Interviewer: The target is a Corynebacterium glycosyltransferase, possibly just one domain of it: MKASLESRRELSTRGNSPEVVVIRNVFPVASQPTKDRGNHRKDGHLNVLYAGTIGRAQNLQNALEAAKLAKLQGLHVHMIFVGAGAARELLQEKAQEYGVDARFIRLKPAELLNAYYDWADTALVHLAEWEPLRRTVPSKTYELLFNRIHISGVVEGEAADLISSLGGGDVVPPQDPLALAKLWVSLGNNPQRLRVGTTGRDWVIREREEMTPVRLLQIMEQIEASDGNAPS

The starting binder is a nanobody, numbered sequentially along its chain: QVQLQESGGGLVQAGGSLRLSCAASGNTFSFYIMGWYRQAPGKEREFVAAISYGGYTTYADSVKGRFTISRDNAKNTVYLQMNSLKPEDTAVYYCASLSGDYWGQGTQVTVSS

Modelled complex:
Amino acid sequence: MKASLESRRELSTRGNSPEVVVIRNVFPVASQPTKDRGNHRKDGHLNVLYAGTIGRAQNLQNALEAAKLAKLQGLHVHMIFVGAGAARELLQEKAQEYGVDARFIRLKPAELLNAYYDWADTALVHLAEWEPLRRTVPSKTYELLFNRIHISGVVEGEAADLISSLGGGDVVPPQDPLALAKLWVSLGNNPQRLRVGTTGRDWVIREREEMTPVRLLQIMEQIEASDGNAPS
Amino acid sequence: QVQLQESGGGLVQAGGSLRLSCAASGNTFSFYIMGWYRQAPGKEREFVAAISYGGYTTYADSVKGRFTISRDNAKNTVYLQMNSLKPEDTAVYYCASLSGDYWGQGTQVTVSS
Repeated sequence: MKASLESRRELSTRGNSPEVVVIRNVFPVASQPTKDRGNHRKDGHLNVLYAGTIGRAQNLQNALEAAKLAKLQGLHVHMIFVGAGAARELLQEKAQEYGVDARFIRLKPAELLNAYYDWADTALVHLAEWEPLRRTVPSKTYELLFNRIHISGVVEGEAADLISSLGGGDVVPPQDPLALAKLWVSLGNNPQRLRVGTTGRDWVIREREEMTPVRLLQIMEQIEASDGNAPS
Repeated sequence: QVQLQESGGGLVQAGGSLRLSCAASGNTFSFYIMGWYRQAPGKEREFVAAISYGGYTTYADSVKGRFTISRDNAKNTVYLQMNSLKPEDTAVYYCASLSGDYWGQGTQVTVSS
């Protein structure tokens, strides 16, 4: 319940509005087994997970194009898209057109997501190129950091800075499928780069346990000040 | 091409046990995440259990503590041990590849009261 409320109020803004407070959705993340995620990786293959909305704002065709380009370089990219959204059918058609192994799964129940994290070599955090999205951190970013899943970040701005500074993975510009393909080929050739330390996990825990309560108290103080004509 | 074949279904009395098997053949990349679903007459297909290649498991609430999913990666086979069966467990049980969209033909499980 608490995580659902915070998800509905997540706003990615660095604005000057005193009534807008950024509350990051660092709550709750699916529990992950320790780093006993099997040794499933094969040379020349890369498992890429996207878990989230499959909508037009995400421009996920870009990732399918990247997988096509990586295949030309000898890397077989296997993609699983977990979620729902209006772009699902179009992406299925594009995957077939490109000859890309892309599978689209509706997730029931939510606990099944941990099995997909165990499968993944890297997970996509993917946004289209659009100026307001430079201030957006998709909520799945925090879950991936907490679970120490390598992030292939097709993002810029705040999400890119967060992923890079916390050592959560690698970032490339939006709408640049060649850059993403080059990243994936490099990861396939250097799989040690898929390892993610604890810095991002520790940061998420700290944000959840220390900074979110502080921000909630600031909102309560602002509400009290807005009622300044009232006795309390 | 991925093919999934269930076996082990049948008729069992309430409180009894049954073990389902699912043999998988084809592209091994499609077998990383395997699971069981079930569909009772007039109801939607519902999730039962899943297991990853590395052994991570998850279960629907209605079967936790009674059902155990396991796998033998050398045989590409997934199992569902069903204990303490109830009439509500009566359904066609489907093996599925959850890292792809592949389904078996189903095996009938009937639990008599």

Where does it sit?

Designer: On the target's helical stretch from Glu111 to Trp119, with strand residue Arg103 and loop residues such as His40 and Pro109 alongside. All structures and effects here come from computer prediction, not measurement. Each trial is compared with the best design so far, the reference.

Interviewer: In the binder's CDR1, Phe29 rests against the target's His45 and His78. I claim phenylalanine 29 to aspartate makes a better binder. Agree or disagree?

Designer: Agree, predicted binding is far better, and this becomes the reference. Asp29 forms a salt bridge with the target's Lys42. The charge pairing apparently outweighs losing both the histidine packing and binder Ser30's hydrogen bond to the target's Arg103.

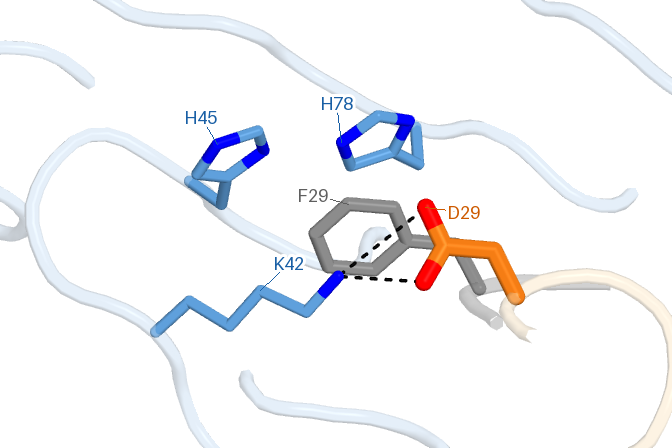
Phenylalanine 29 to aspartate near target Lys42, His45 and His78, with the old side chain gray, the new one orange and target residues blue. Dashes in these pictures mark polar contacts in a single prediction; the discussion ignores those that don't recur across predictions.

Interviewer: CDR1's Tyr32 lies against the target's His40, Asp118 and Trp119, and hydrogen-bonds to Asp118. Following tyrosine 32 to asparagine, how does binding compare?

Designer: It is predicted to be far worse. Asn32 keeps only the Trp119 contact, and binder Asp29 ends up near the target's like-charged Asp101. Asparagine probably cannot fill the space the ring covers.

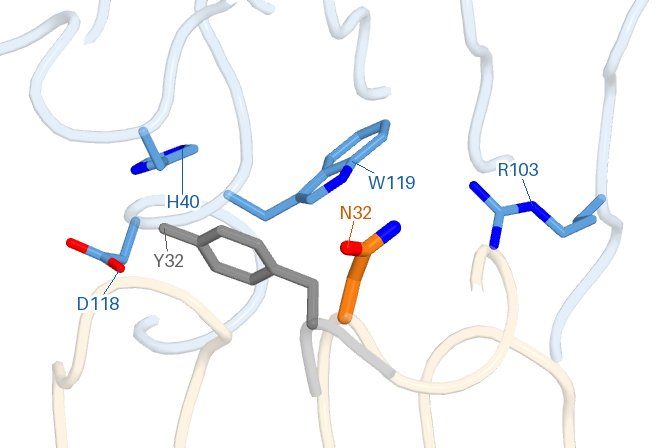
Tyrosine 32 to asparagine, with target His40, Asp118 and Trp119.

Interviewer: CDR2's Thr58 touches the target's Glu111 and Leu112. Is threonine 58 to lysine bad news?

Designer: Yes, modelled binding suffers badly. Lys58 touches both residues but makes no salt bridge with Glu111. Binder Phe47 loses the target's Pro109, and binder Tyr56 its hydrogen bond to Asn114, so the long side chain may unsettle its neighbors.

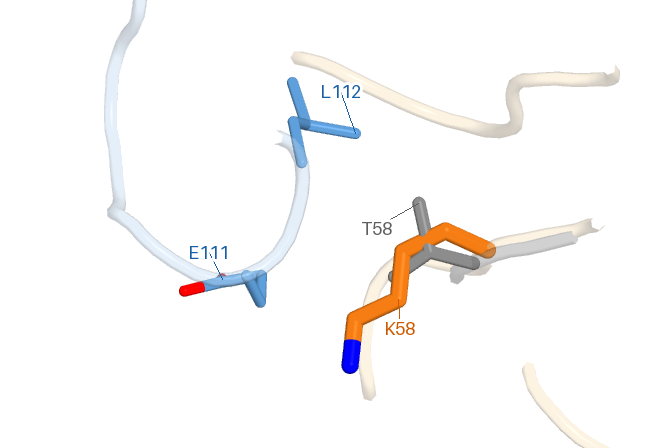
Threonine 58 to lysine, with target Glu111 and Leu112.

Interviewer: CDR2's Ser52 hydrogen-bonds to the target's Asp118. Suppose I say serine 52 to arginine improves binding?

Designer: I disagree, it is predicted to bind worse. Arg52 lies against the target's Ala115 and Asp118 with neither a hydrogen bond nor a salt bridge, and binder Tyr56 loses hold of Asn114. The spot seems too tight for arginine to exploit its charge.

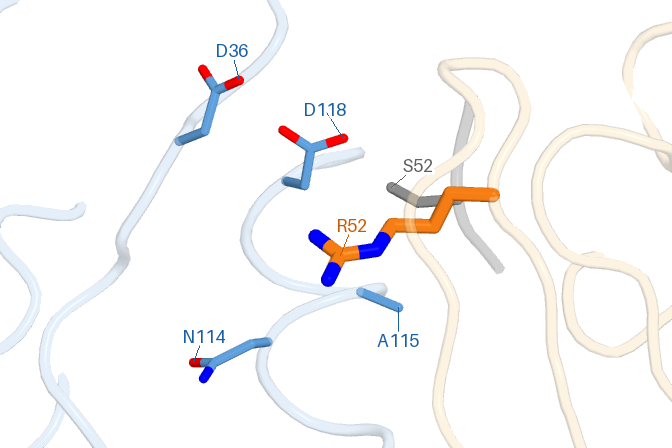
Serine 52 to arginine, with target Asn114, Ala115 and Asp118.

Interviewer: Also in CDR2, Tyr56 covers the target's Asn114 and Ala115, and hydrogen-bonds to its Gln32 and Asn114. How does tyrosine 56 to asparagine compare with the reference?

Designer: Its computed binding is weaker. Asn56 gains a hydrogen bond to the target's Asp118 but loses the tyrosine's contacts, while binder Tyr32 loses a hydrogen bond to that same aspartate. A polar contact seems a poor replacement for packing here.

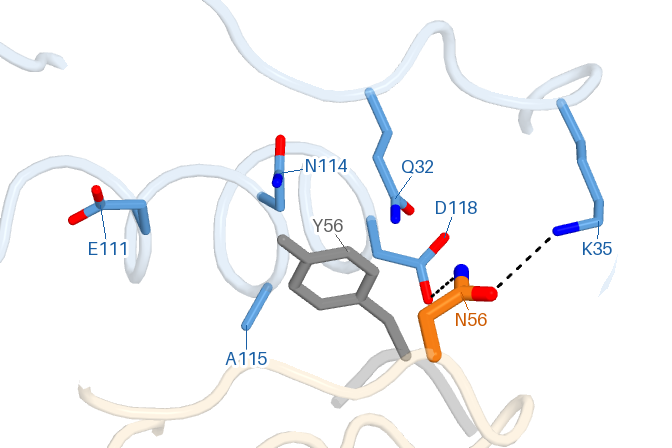
Tyrosine 56 to asparagine, with target Gln32, Asn114, Ala115 and Asp118.

Interviewer: CDR3's Leu98 sits on the target's Leu112, and its backbone hydrogen-bonds to Tyr116. Does leucine 98 to isoleucine hurt?

Designer: Yes, severely, by the prediction. Ile98 touches both target residues, but the backbone hydrogen bond goes, as does the one from binder Ser99 to the target's Arg103. Branching next to the backbone probably disturbs the loop's fit.

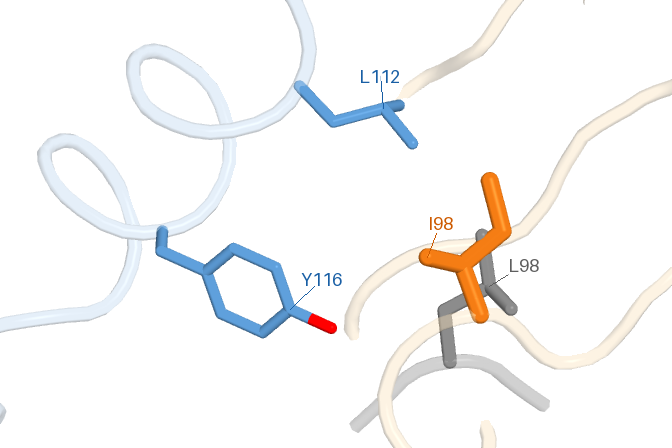
Leucine 98 to isoleucine, with target Leu112 and Tyr116.

Interviewer: Starting from those same leucine contacts, I claim leucine 98 to valine binds better. Agree?

Designer: No, it is expected to bind far worse. Val98 keeps the target's Leu112 but loses the backbone bond to Tyr116, and binder Tyr32 loses a hydrogen bond to Asp118. Valine branches like isoleucine, suggesting that shape matters as well as hydrophobicity.

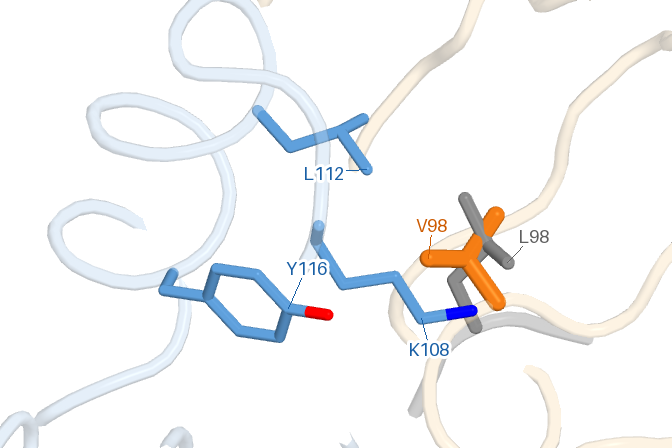
Leucine 98 to valine, with target Leu112 and Tyr116.

Interviewer: CDR1's Ile33 nestles against the target's Ala115, Tyr116 and Trp119. Where does isoleucine 33 to valine leave binding?

Designer: Far below the reference, in the model. Val33 reaches only Ala115. It is just one carbon smaller, but that carbon appears necessary to reach the target's two aromatic rings.

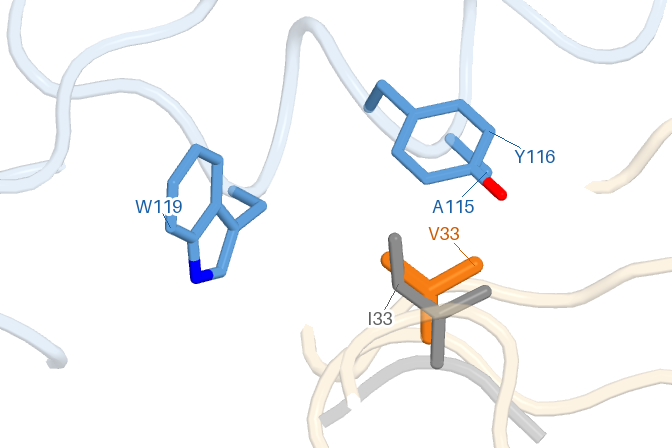
Isoleucine 33 to valine, with target Ala115, Tyr116 and Trp119.

Interviewer: Back to the binder's Tyr56, with its contacts to the target's Gln32, Asn114 and Ala115. Is tyrosine 56 to valine bad news?

Designer: No, good news: predicted binding rises, and this becomes the reference. Val56 packs against the target's Asn114 and Asp118. Binder Ser52 now touches Ala115, and binder Gly54's backbone hydrogen-bonds to Asp118. A compact nonpolar side chain may let CDR2 settle closer while supplying the packing that asparagine lacks.

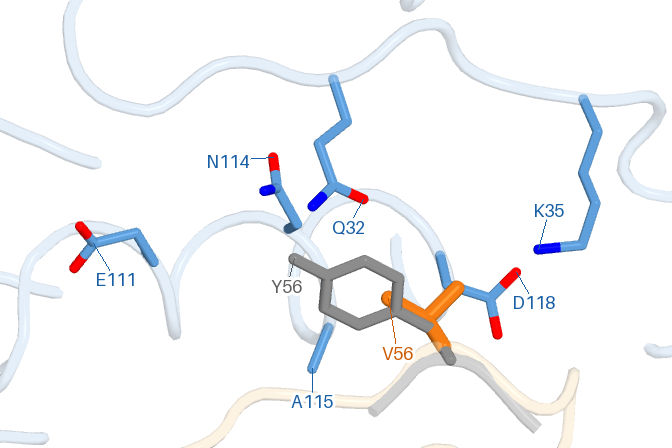
Tyrosine 56 to valine, with target Gln32, Asn114, Ala115 and Asp118.

Interviewer: The binder's Ser52 now touches the target's Ala115 as well as bonding to Asp118. My claim is that serine 52 to asparagine binds better. Your verdict?

Designer: I disagree, the prediction is far worse. The binder shifts, Asn52 only grazes Asp118, and binder Gly54 and Val56 lose their contacts. Even a modestly larger polar group seems to dislodge the loop.

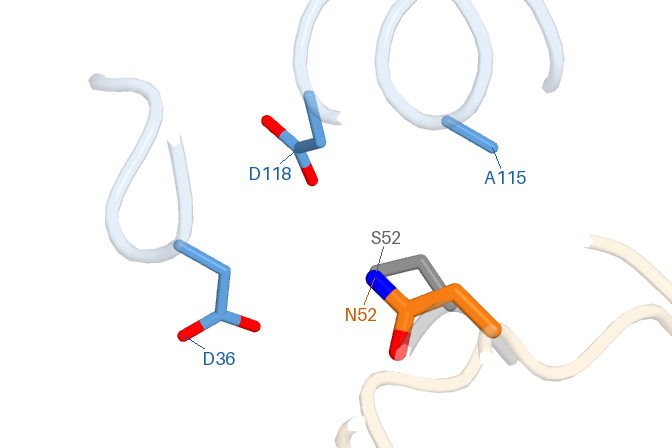
Serine 52 to asparagine, with target Ala115 and Asp118.

Interviewer: With serine 52 to valine replacing that same hydrogen-bonding residue, how does the binder compare?

Designer: It is predicted to bind worse. Val52 keeps the target's Ala115 but cannot hydrogen-bond to Asp118 with its side chain, and binder Gly54 and Val56 again lose contact. All three replacements are larger than serine and lose its bond, so both size and hydroxyl probably count.

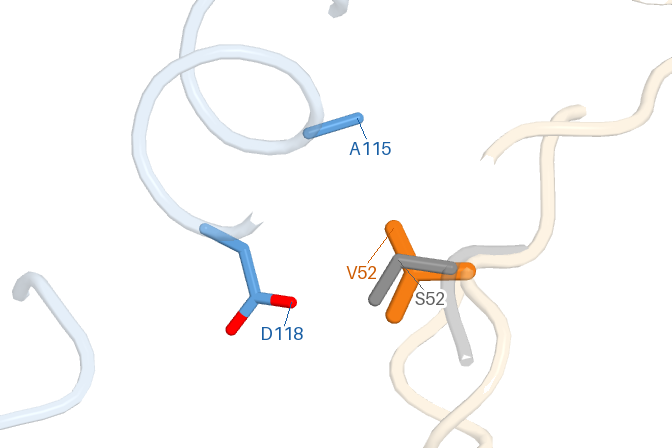
Serine 52 to valine, with target Ala115 and Asp118.

Interviewer: The binder's Thr58 still touches the target's Glu111 and Leu112. Does threonine 58 to alanine do harm?

Designer: No, it is neutral news, with computed binding about the same, so the reference stays. Ala58 keeps Glu111 and lets go of Leu112. This position seems to tolerate trimming much better than lysine's length and charge.

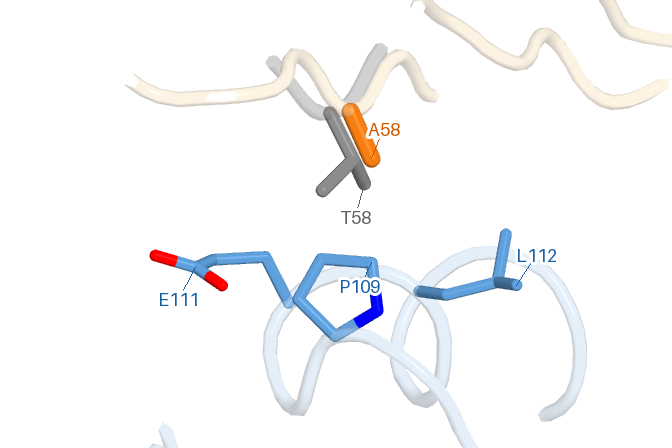
Threonine 58 to alanine, with target Glu111 and Leu112.

Interviewer: CDR2's Gly54 bonds to the target's Asp118 through its backbone. I claim glycine 54 to serine is an improvement. Agree or disagree?

Designer: Disagree, it is predicted to be about equal and is not kept. Ser54 hydrogen-bonds to Asp118 in place of the backbone, which looks like an even exchange.

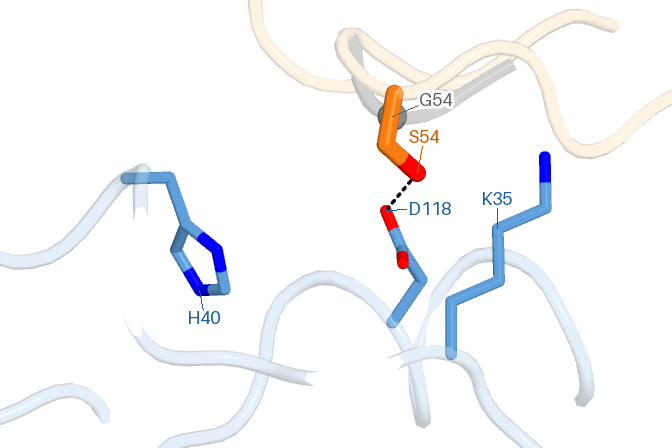
Glycine 54 to serine, with target Lys35, His40 and Asp118.

Interviewer: CDR3's Gly100 just brushes the target's Arg103. Following glycine 100 to serine, how does binding compare?

Designer: It is comparable in the model, so the reference stands. Ser100 hydrogen-bonds to Arg103, and binder Tyr32 gains a bond to the target's Arg37. The contacts do not explain why this brings no benefit.

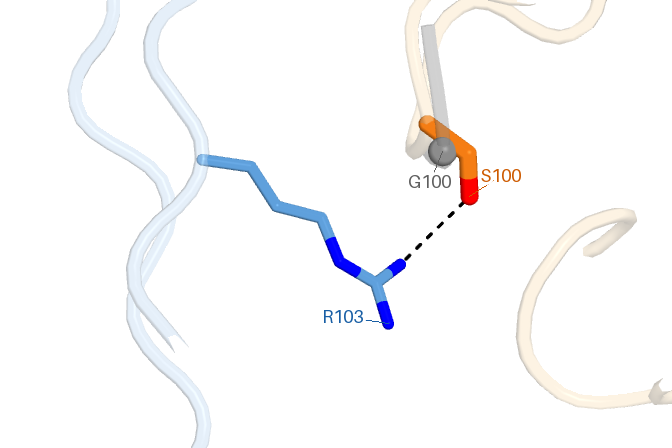
Glycine 100 to serine, with target Arg103.

Interviewer: The binder's Tyr32 still lies against the target's His40, Asp118 and Trp119, hydrogen-bonded to Asp118. Is tyrosine 32 to phenylalanine bad news?

Designer: No, predicted binding stays about level, and the reference is unchanged. Phe32 loses the hydrogen bonds but keeps all the packing. Set beside asparagine, this suggests the ring matters and the hydroxyl is dispensable.

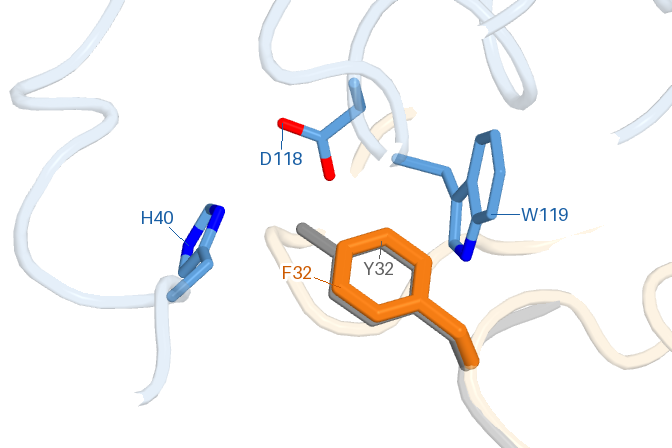
Tyrosine 32 to phenylalanine, with target His40, Asp118 and Trp119.

Interviewer: The binder's Leu98 has its contact with the target's Leu112 and its backbone bond to Tyr116. I claim leucine 98 to proline binds better. Agree?

Designer: Disagree, it is predicted to be far worse. No reliable bound arrangement emerges, so there are no contacts to interpret. Proline restricts the backbone and lacks an amide hydrogen, either of which could upset this loop.

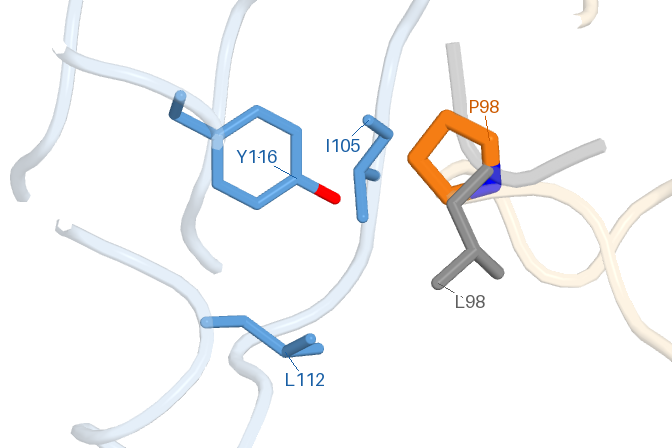
Leucine 98 to proline, with target Ile105, Leu112 and Tyr116.

Interviewer: Which design is best overall?

Designer: The one combining phenylalanine 29 to aspartate with tyrosine 56 to valine. It is predicted to bind far better than the start, with a confidently modelled interface. Its sequence is: QVQLQESGGGLVQAGGSLRLSCAASGNTDSFYIMGWYRQAPGKEREFVAAISYGGVTTYADSVKGRFTISRDNAKNTVYLQMNSLKPEDTAVYYCASLSGDYWGQGTQVTVSS

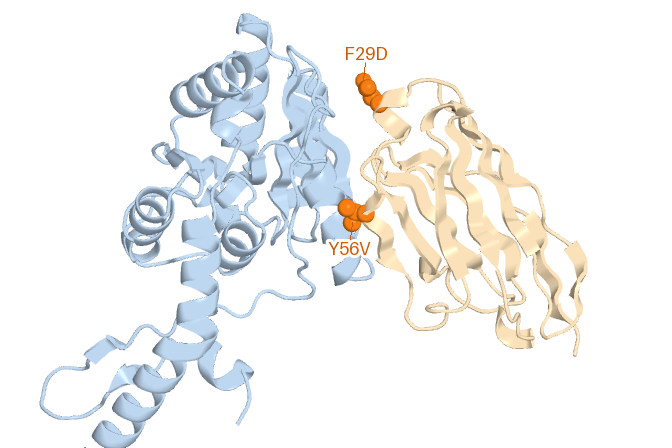
The final complex, with the target pale blue, the binder pale orange and the substituted side chains as orange spheres.

Interviewer: So what does this target want from a binder?

Designer: The predictions favor closely fitted packing along its helix: an aromatic ring at binder position 32 against the target's His40 and Trp119, isoleucine at 33 reaching Tyr116 and Trp119, and leucine at 98 on Leu112, with its backbone bonded to Tyr116. They also favor aspartate at 29 facing the target's Lys42, serine at 52 bonding to Asp118, and compact, nonpolar valine at 56. Binder positions 54, 58 and 100 tolerate the small residues tried.

They disfavor enlarging binder position 52, shortening 33, asparagine at 32 or 56, lysine at 58, and isoleucine, valine or proline at 98. A positive charge near the target's acidic residues is not enough when the side chain fits poorly.